The target is a DUF2913 family protein from Enterobacterales.

Target sequence: MAPDIDTLLRLGRQQGPAAGLLKRLEYLHQSCTEPLAQQSDLFRLTHAIEYLRAQGWVNAVVSDEEWEPESLYAEYADVSALLVRKSELLRHFTEQGRQSAPVDFIVAGDSRVVGDILSVRELRYVIREQHEDGCLLSLLPSADISGE

Starting minibinder sequence: GVEEEVEELVEEFEELMEEEGIEIPPEILENVVEVFREFMENRGGKKYSRKELISLLIFILALYLLAKENGLKPKIVFLFDDNGDFFPLVHMEN

Backbone model:
């Protein structure tokens, strides 16, 4: 018999804090043991980020204090980067992975590449500001569940 | 360096699993170590305690076993902020 997932989660908590990954594992466990077939907004976003990473994009989480688009475009001028606003990443997804409010991204690079990859995964977004070197993009909650 | 640190931590992790009577399929261990190595290479200068790193190895293993139970392939993306704090994003696909 394969090891019990609950035993591993208990053991992992005893060693030390990996709280972010623990919460994601508990969320995935619940999602996989229920008779629901839907992917969450967070699943689809994660898939999009992983795909961009495989295409050579860098990713980073940026604090509200450091969220200055012009400075970030300059900092990432030599790469393709997808930057997410920290406070929104932490607060705008439910424990079930459903997006509850917009999440802002700075795209340093070709915004069409990012937009296409999001659209294929049925993620909704708007471009708030377009720049020569990228864009400010807001990921929006799902239309059929959110009241916008 | 990083590779030596990974080897030491994986050895400690394996000893803990053996003590707990947890058998890890070799192909899953390979995947867990590969994901862990990628994390260690990308964490920058931030230092984590040995207990934190062992905990991370255990949770990566749990993800792989959960995925296997459900016939899925796990994907983990670690995002880092300027302080070196990590933010795991996890999904599974067919």
């Amino acid at each position: 018999m394969a090891p019990d997932i609950d035993t591993l989660l208990r053991l992992g908590r005893q060693q030390g804090p990996a709280a972010g990954l623990l919460k994601r594992l508990e969320y995935l466990h619940q999602s996989c043991t229920e008779p629901l077939a839907q992917q969450s907004d967070l699943f689809r976003l994660t898939h999009a980020i992983e795909y961009l990473r495989a295409q050579g994009w860098v990713n980073a989480v940026v604090s509200d204090e450091e969220w200055e688009p012009e400075s970030l475009y300059a900092e990432y001028a030599d790469v393709s980067a997808l930057l997410v606003r920290k406070s929104e990443l932490l607060r705008h997804f439910t424990e079930q992975g459903r997006q509850s409010a917009p999440v802002d991204f700075i795209v340093a690079g070709d915004s069409r590449v990012v937009g296409d990859i999001l659209s294929v995964r049925e993620l909704r977004y708007v471009i708030r500001e377009q720049h020569e070197d990228g864009c400010l993009l807001s990921l929006l909650p799902s239309a059929d569940i959110s009241g916008e | 360096g990083v590779e030596e640190e990974v080897e030491e931590l994986v050895e400690e992790f394996e000893e803990l699993m053996e003590e707990e009577g947890i058998e890890i399929p070799p192909e899953i261990l390979e995947n867990v170590v590969e994901v862990f190595r990628e994390f260690m290479e990308n964490r920058g200068g931030k230092k984590y305690s040995r207990k934190e790193l062992i905990s991370l190895l255990i949770f990566i293993l749990a993800l792989y076993l959960l995925a296997k139970e459900n016939g899925l392939k796990p994907k983990i993306v670690f995002l880092f902020d300027d302080n070196g704090d990590f933010f795991p994003l996890v999904h599974m696909e067919n």

Every structure here is predicted, and every verdict on binding comes from scoring those structures rather than from measurement.

## Round 1: Leu63 and Val77

The binder changes Leu63→Phe/Val77→Glu are predicted to diminish binding. In the starting design, Leu63 in helix 3 rests on target Leu25, and Val77 in strand 1 lies against target Glu50. The variant cannot be placed reliably on the target. Repulsion between the two glutamates is a plausible cause, as is crowding by the new ring. The starting design remains the incumbent.

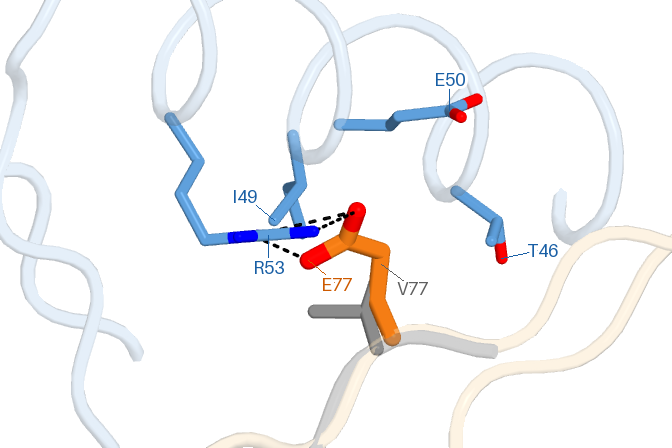
Val77→Glu near target Thr46, Ile49, Glu50 and Arg53, with the old side chain gray, the new one orange and target residues blue. Only one of the repeated predictions is pictured each time, with dashes for its possible hydrogen bonds; some don't hold up in repeat predictions, and the text doesn't count them.

## Round 2: Leu89

With Leu89→Val alone, computed binding goes down, so the incumbent keeps its leucine. This strand 2 residue touches target Thr46, and shortening it leaves the binding arrangement uncertain. Both side chains are hydrophobic, which suggests that leucine's reach or shape matters here.

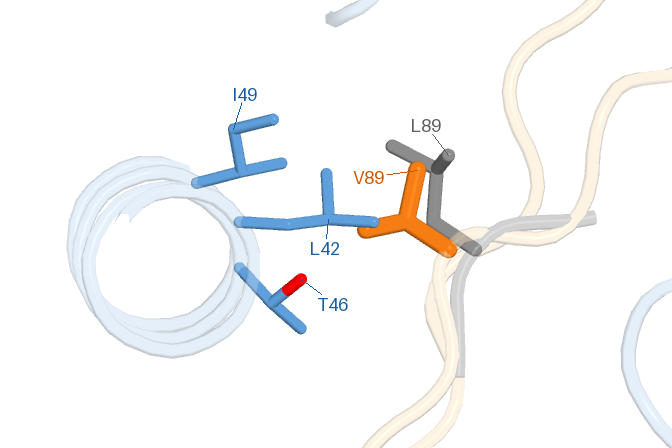
Leu89→Val beside target Leu42, Thr46 and Ile49.

## Round 3: Asp82 and His91

Asp82→Lys/His91→Ala is superior by the score and becomes the incumbent. In a binder loop, Asp82 sits near the similarly charged target Glu66; lysine instead lies against Glu66 and forms a salt bridge with target Glu75. In strand 2, alanine preserves histidine's contacts with target Phe43, Thr46 and His47. Turning repulsion into attraction is an appealing explanation, although the two changes cannot be credited separately.

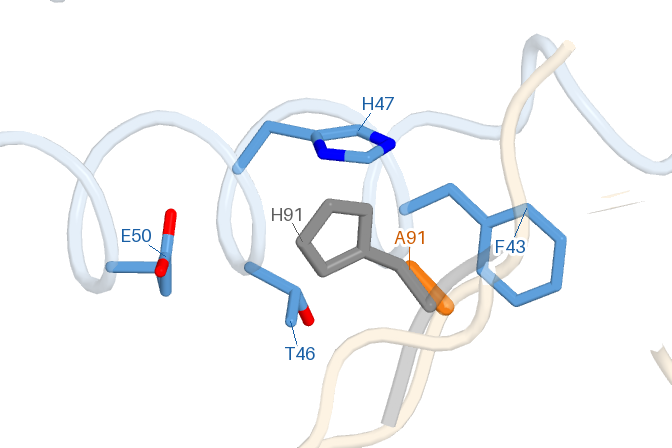
His91→Ala among target Phe43, Thr46, His47 and Glu50.

## Round 4: Phe87

After Phe87→Ile, predicted affinity increases, and the change is carried forward. Either side chain at this strand 2 position meets target Leu89 and Leu90, while elsewhere binder Asn70 gains contact with target Cys32. The local partners are the same, so they do not explain the gain; the smaller, branched side chain may simply fit the leucines more comfortably.

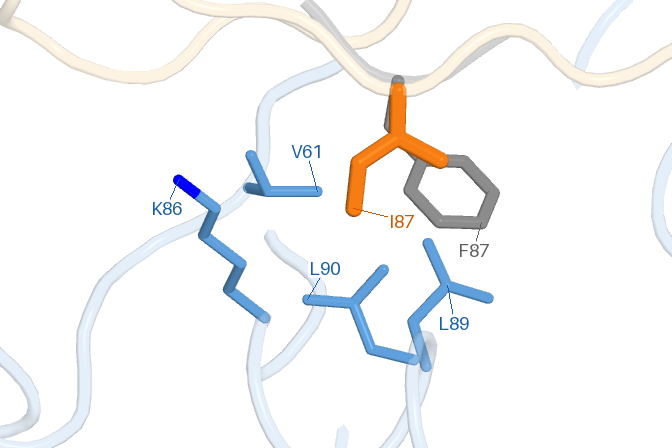
Phe87→Ile with target Val61, Lys86, Leu89 and Leu90.

## Round 5: Asp81 and the end of strand 2

Asp81→Phe/Ala91→Ile/Met92→His/Glu93→Asp is predicted to bind far worse and is discarded. The incumbent's Asp81 forms a salt bridge with target Lys86, while its residues 91 to 93 cover target Cys32, Phe43, Thr46 and His47. Phenylalanine cannot supply that bridge, and the other changes may disturb the fit of strand 2. With no dependable model of the new complex, the cause stays open.

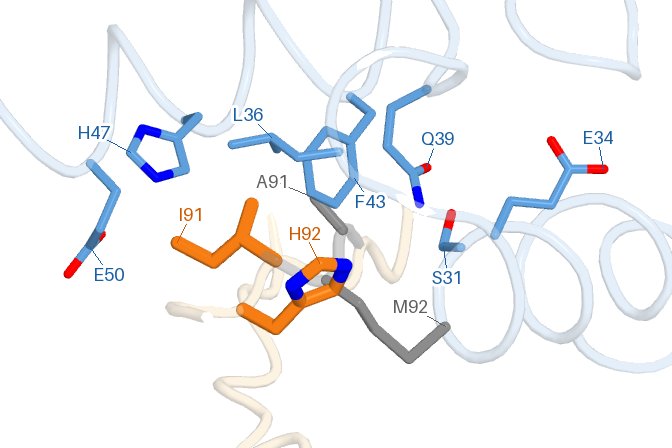
Met92→His/Ala91→Ile near target Ser31, Glu34, Phe43, His47 and Glu50.

## Round 6: Leu63

Leu63→Val leaves computed binding about the same, and the incumbent stands. Leucine in helix 3 presses against target Leu25, whereas valine only grazes Leu25 and Leu28. Binder Ser55 loses its hydrogen bond to target Gly12, but binder Glu20 gains a salt bridge with target Arg10. Such shifts may offset each other, so a shortening that is costly at binder position 89 is tolerated here.

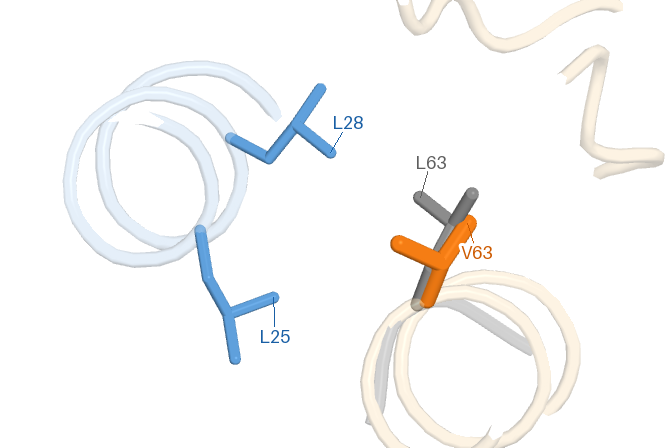
Leu63→Val facing target Leu25 and Leu28.

## Round 7: Leu16, Lys51, Ile54 and Phe80

Leu16→Phe/Lys51→Arg/Ile54→Val/Phe80→Leu is inferior by the score and is not kept. The three helical positions have no consistent target partner in the incumbent. Phe16 now reaches target Leu11 and Gln15, while Arg51 and Val54 merely brush Gln15. Leu80 retains the backbone hydrogen bond to target Val61. Binder Met17 and Ile22, however, both leave target Leu8, which may outweigh the added contacts.

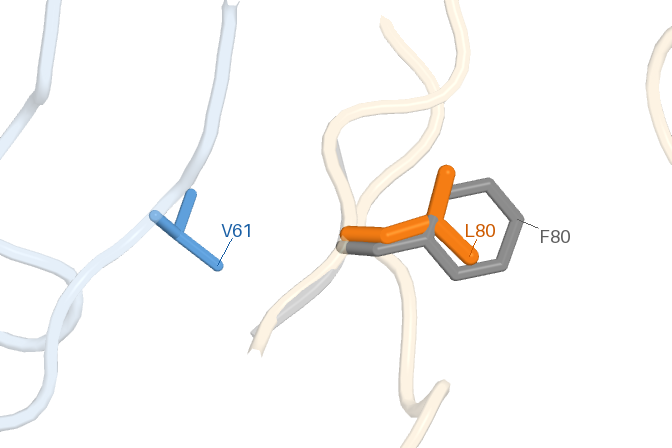
Phe80→Leu next to target Val61.

## Round 8: Ile87 and Glu93

With Ile87→Phe/Glu93→Ser, predicted affinity decreases, leaving the incumbent in place. The restored ring keeps target Leu89 and Leu90 and adds Arg24, while serine makes only faint contact with glutamate's partner, target His47. The result agrees with the preference for isoleucine in round 4, although Ser93 may share the responsibility.

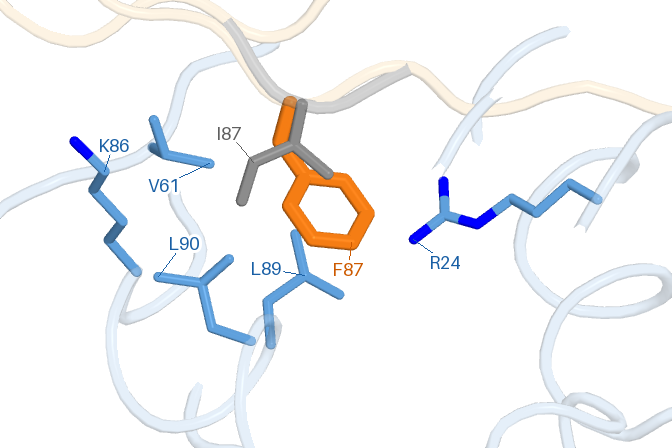
Ile87→Phe among target Arg24, Val61, Lys86, Leu89 and Leu90.

## Round 9: Ile58 and Phe80

Ile58→Ser/Phe80→Val sends computed binding sharply down, and neither change is retained. Ile58 in helix 3 covers target Leu8, Leu11 and Gly12, but the small, polar serine reaches only Leu8. In strand 1, Val80 skims target Ala60 and Val61 without the former backbone hydrogen bond. The pair probably weakens two separate anchors, one hydrophobic and one between strands.

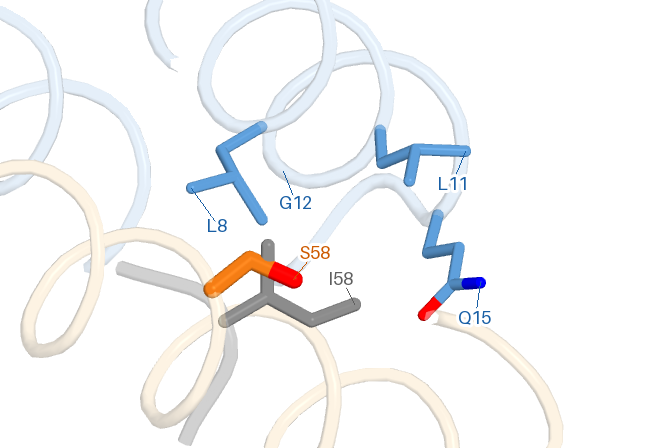
Ile58→Ser opposite target Leu8, Leu11, Gly12 and Gln15.

## Round 10: Ala62 and Phe80

Ala62→Phe/Phe80→Tyr is predicted to diminish binding, so the incumbent stays. Ala62 in helix 3 touches target Leu8; phenylalanine also reaches Ile5, Leu9, Leu25, Leu28 and His29. Tyr80 preserves the backbone bond to target Val61. Yet binder Ser55, Ile58 and Phe59 all lose their hold on target Gly12. The ring at 62 may wedge the helix away, gaining contacts at its neighbours' expense, though an effect of Tyr80 cannot be excluded.

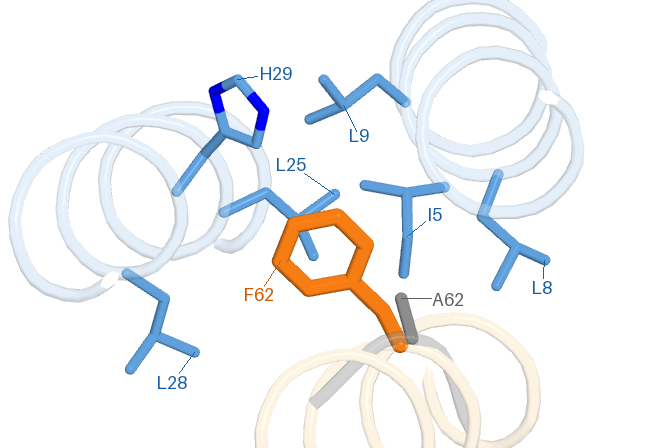
Ala62→Phe with target Ile5, Leu8, Leu9, Leu25, Leu28 and His29.

## Round 11: Leu16 and Leu61

Leu16→Tyr/Leu61→Phe is roughly level with the incumbent by the score and is not adopted. Unlike leucine, Tyr16 in helix 1 settles against target Leu11 and Gln15, hydrogen bonding to the latter. Phe61 in helix 3 keeps target Leu8 and adds Pro3, while binder Met17 loses Leu8. The larger side chains appear to be accommodated without net benefit.

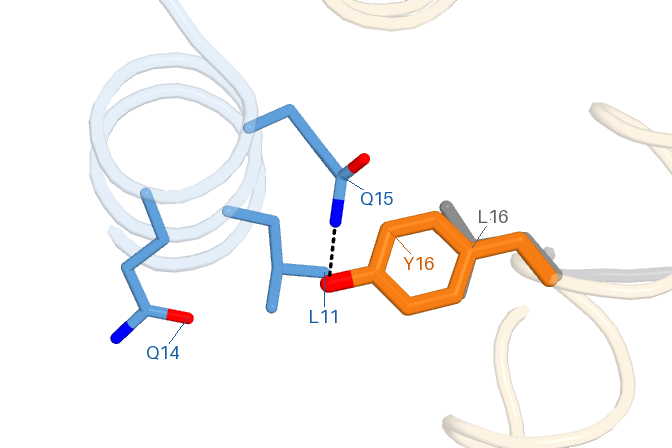
Leu16→Tyr near target Leu11, Gln14 and Gln15.

## Round 12: Glu38, Lys75, Ala91 and Met92

Glu38→Lys/Lys75→Ile/Ala91→Tyr/Met92→Thr is predicted to boost binding, and all four changes enter the incumbent. Position 38 in helix 2 gives up its salt bridge with target Arg53. Position 75 in strand 1 loses its bridge to target Glu50 but still lies against that residue. Tyr91 adds Glu50 to alanine's partners, and Thr92 meets target Leu28 in place of Cys32.

A better fit along the strands may outweigh the lost charge pairs, but no single change can claim the gain.

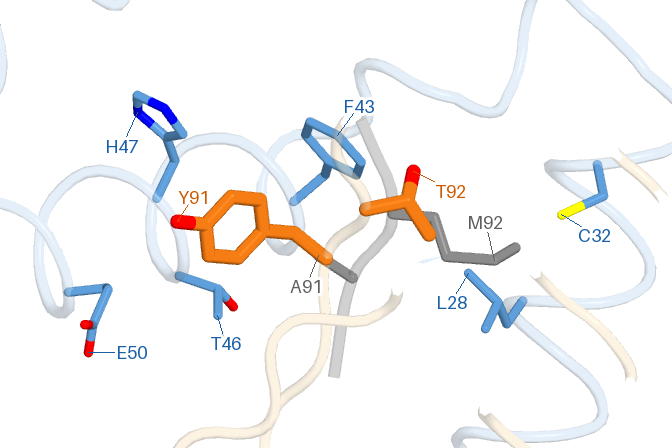
Ala91→Tyr/Met92→Thr beside target Leu28, Cys32, Phe43, Thr46, His47 and Glu50.

## Round 13: Asp81 and Asp85

The Asp81→Leu/Asp85→Asn variant is predicted to bind worse and is set aside. Both aspartates, one on each binder strand, form salt bridges with target Lys86. Leu81 still touches target Val61 and Lys86 but carries no charge, and Asn85 has no lasting contact. This suggests that negative charge beside Lys86 is worth more than nonpolar contact alone.

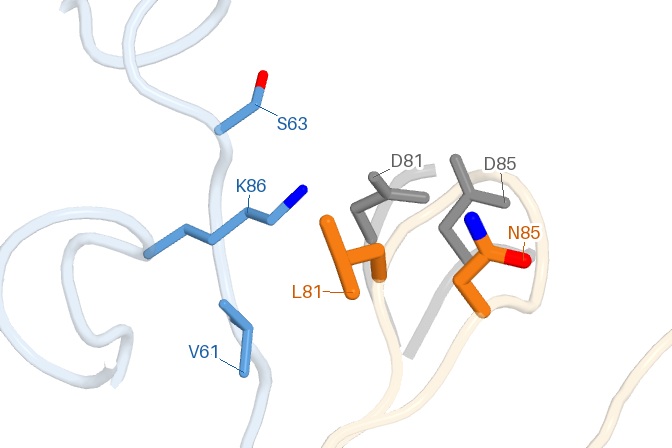
Asp81→Leu/Asp85→Asn around target Val61, Ser63 and Lys86.

## Round 14: Lys51

Lys51→Asn makes little difference to predicted affinity, and the incumbent retains lysine. Both side chains contact target Gln15 from helix 3. Because that partner is polar but uncharged, the positive charge is probably dispensable here.

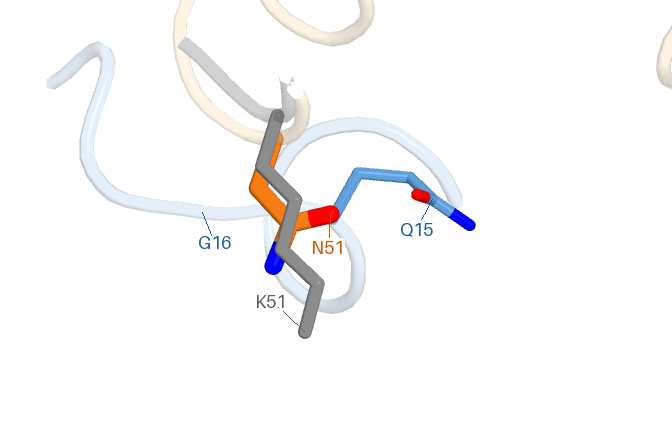
Lys51→Asn next to target Gln15 and Gly16.

## Round 15: Ser55, Phe80, Val90 and Tyr91

Ser55→Tyr/Phe80→Met/Val90→Asn/Tyr91→Gln is far inferior by the score and is dropped. In the incumbent, Ser55 hydrogen bonds to the backbone of target Gly12, Phe80 pairs with target Val61, Val90 meets target Leu28, and Tyr91 covers the patch around target Phe43. The variant has no trustworthy placement. Tyrosine may be too large for serine's close approach, and asparagine may suit Leu28 poorly, but neither effect is isolated.

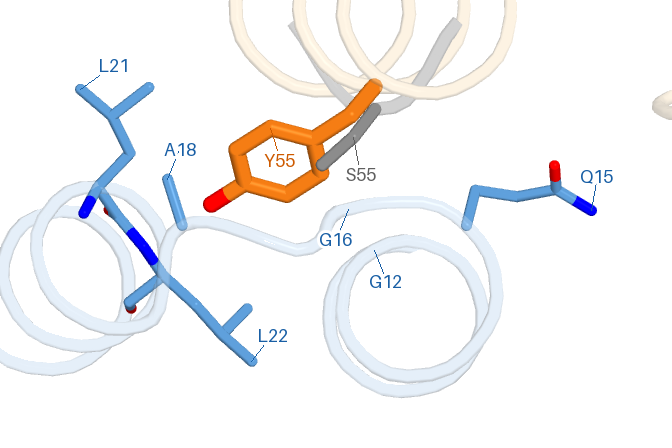
Ser55→Tyr near target Gly12, Gln15, Gly16 and Leu21, with the old binder laid onto the new pose.

## Round 16: Ile58 and Ile87

With Ile58→Ser/Ile87→Trp, predicted affinity decreases steeply, and the incumbent is unchanged. Serine again loses target Leu11 and Gly12, and binder Phe59 again slips off target Ala18. Tryptophan keeps isoleucine's partners and adds target Arg24 and Val61, without rescuing the design. Ser58 is common to this loss and that of round 9, which points to a need for hydrophobic bulk at 58, although it is never tested alone.

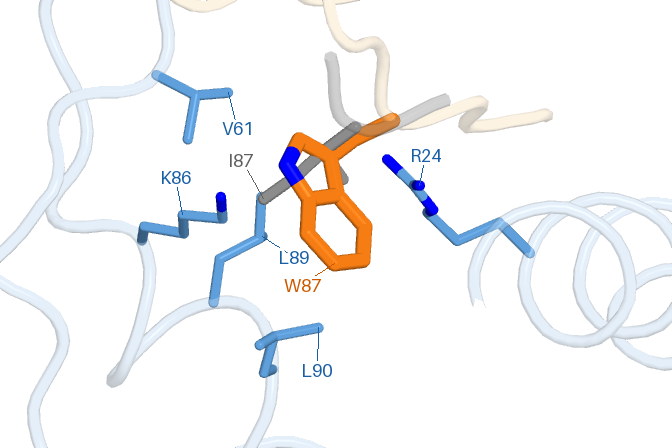
Ile87→Trp among target Arg24, Val61, Lys86, Leu89 and Leu90.

## Round 17: Lys38 and Tyr91

Lys38→Glu/Tyr91→Ala is predicted to bind better and becomes the incumbent. Glu38 makes only glancing contact with target Arg53, though its charge is complementary. Ala91 keeps target Phe43 and Thr46 while releasing His47 and Glu50. Binder Ile75 now reaches target His47 and binder Thr92 reaches target Phe43, perhaps because alanine leaves room. Undoing half of round 12 shows that a favorable combination can include changes it does better without.

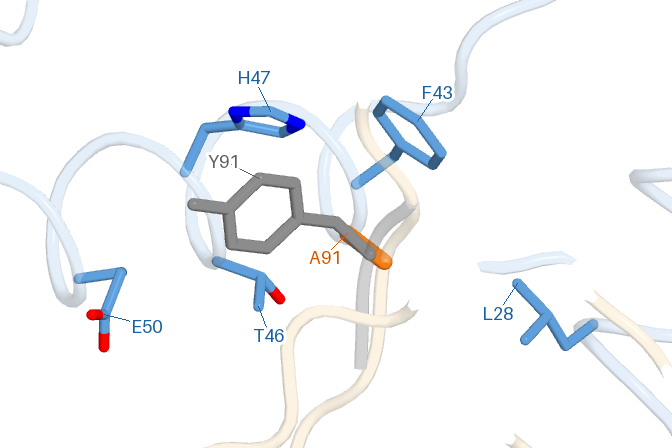
Tyr91→Ala with target Leu28, Phe43, Thr46, His47 and Glu50.

## Round 18: Phe59, Asp81, Lys82 and Ala91

After Phe59→Tyr/Asp81→Glu/Lys82→Tyr/Ala91→Val, computed binding goes far down, and the incumbent holds. Binder Phe59 nestles among target Leu9, Gly12, Ala18, Leu21 and Leu22, a nonpolar setting where a hydroxyl could be costly. Tyr82 cannot form lysine's salt bridge with target Glu75, Glu81 lengthens the side chain paired with target Lys86, and Val91 adds branching beside target Phe43. The modelled complex is too uncertain to tell which matters most.

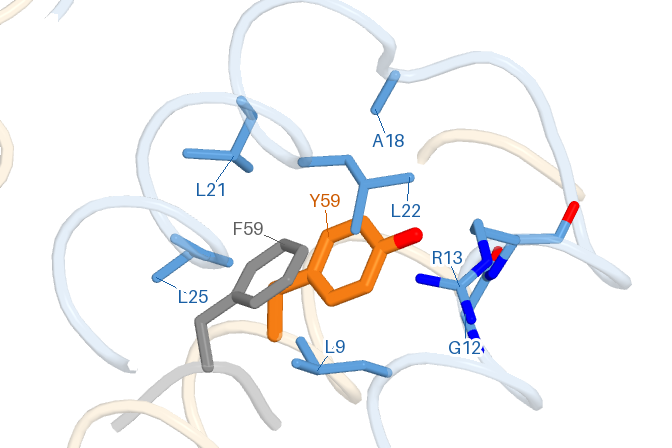
Phe59→Tyr amid target Leu9, Gly12, Ala18, Leu21, Leu22 and Leu25.

## The resulting design

The overall best is the incumbent from round 17, which is predicted to bind far better than the start and differs from it by Lys75→Ile/Asp82→Lys/Phe87→Ile/His91→Ala/Met92→Thr.

Final sequence: GVEEEVEELVEEFEELMEEEGIEIPPEILENVVEVFREFMENRGGKKYSRKELISLLIFILALYLLAKENGLKPIIVFLFDKNGDFIPLVATEN

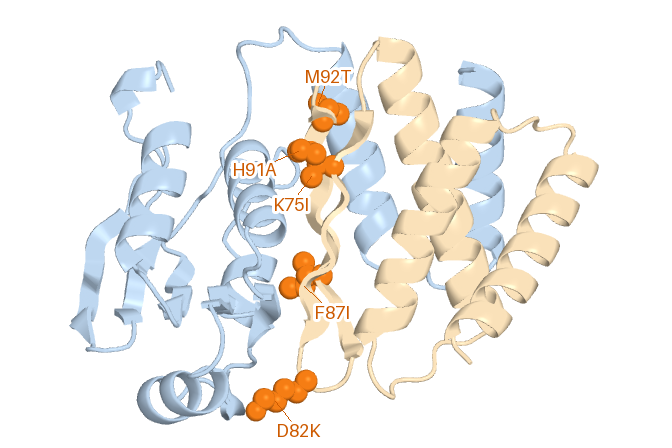
The whole final complex, with the target pale blue, the binder pale orange and side chains that differ from the start as orange spheres.

## What the predictions favor

On binder helix 3, the predictions favor a hydrophobic face, with Ile58 and Phe59 against the target surface around Leu8, Gly12 and Leu21, and with small residues at 55 and 62. Ser55 also supplies a hydrogen bond to the target backbone. Binder positions 16, 51, 61 and 63 tolerate some variation without a predicted gain.

Along the binder strands, the favored design keeps Phe80 paired through its backbone with target Val61, isoleucine at 87 against target Leu89 and Leu90, and leucine at 89 against target Thr46. Ile75, Ala91 and Thr92 work as a set around target Phe43, His47 and Glu50. The favored charges are complementary, with Asp81 beside target Lys86 and Lys82 near target Glu66 and Glu75.

Single changes argue against valine at binder position 89 and phenylalanine at 87. Combined changes argue, less directly, against serine at 58, large rings at 55 or 62, replacing Phe59 or Phe80, placing an acid at 77, and removing the negative charges near target Lys86. Adding bulk just to touch more of this target does not reliably improve predicted binding.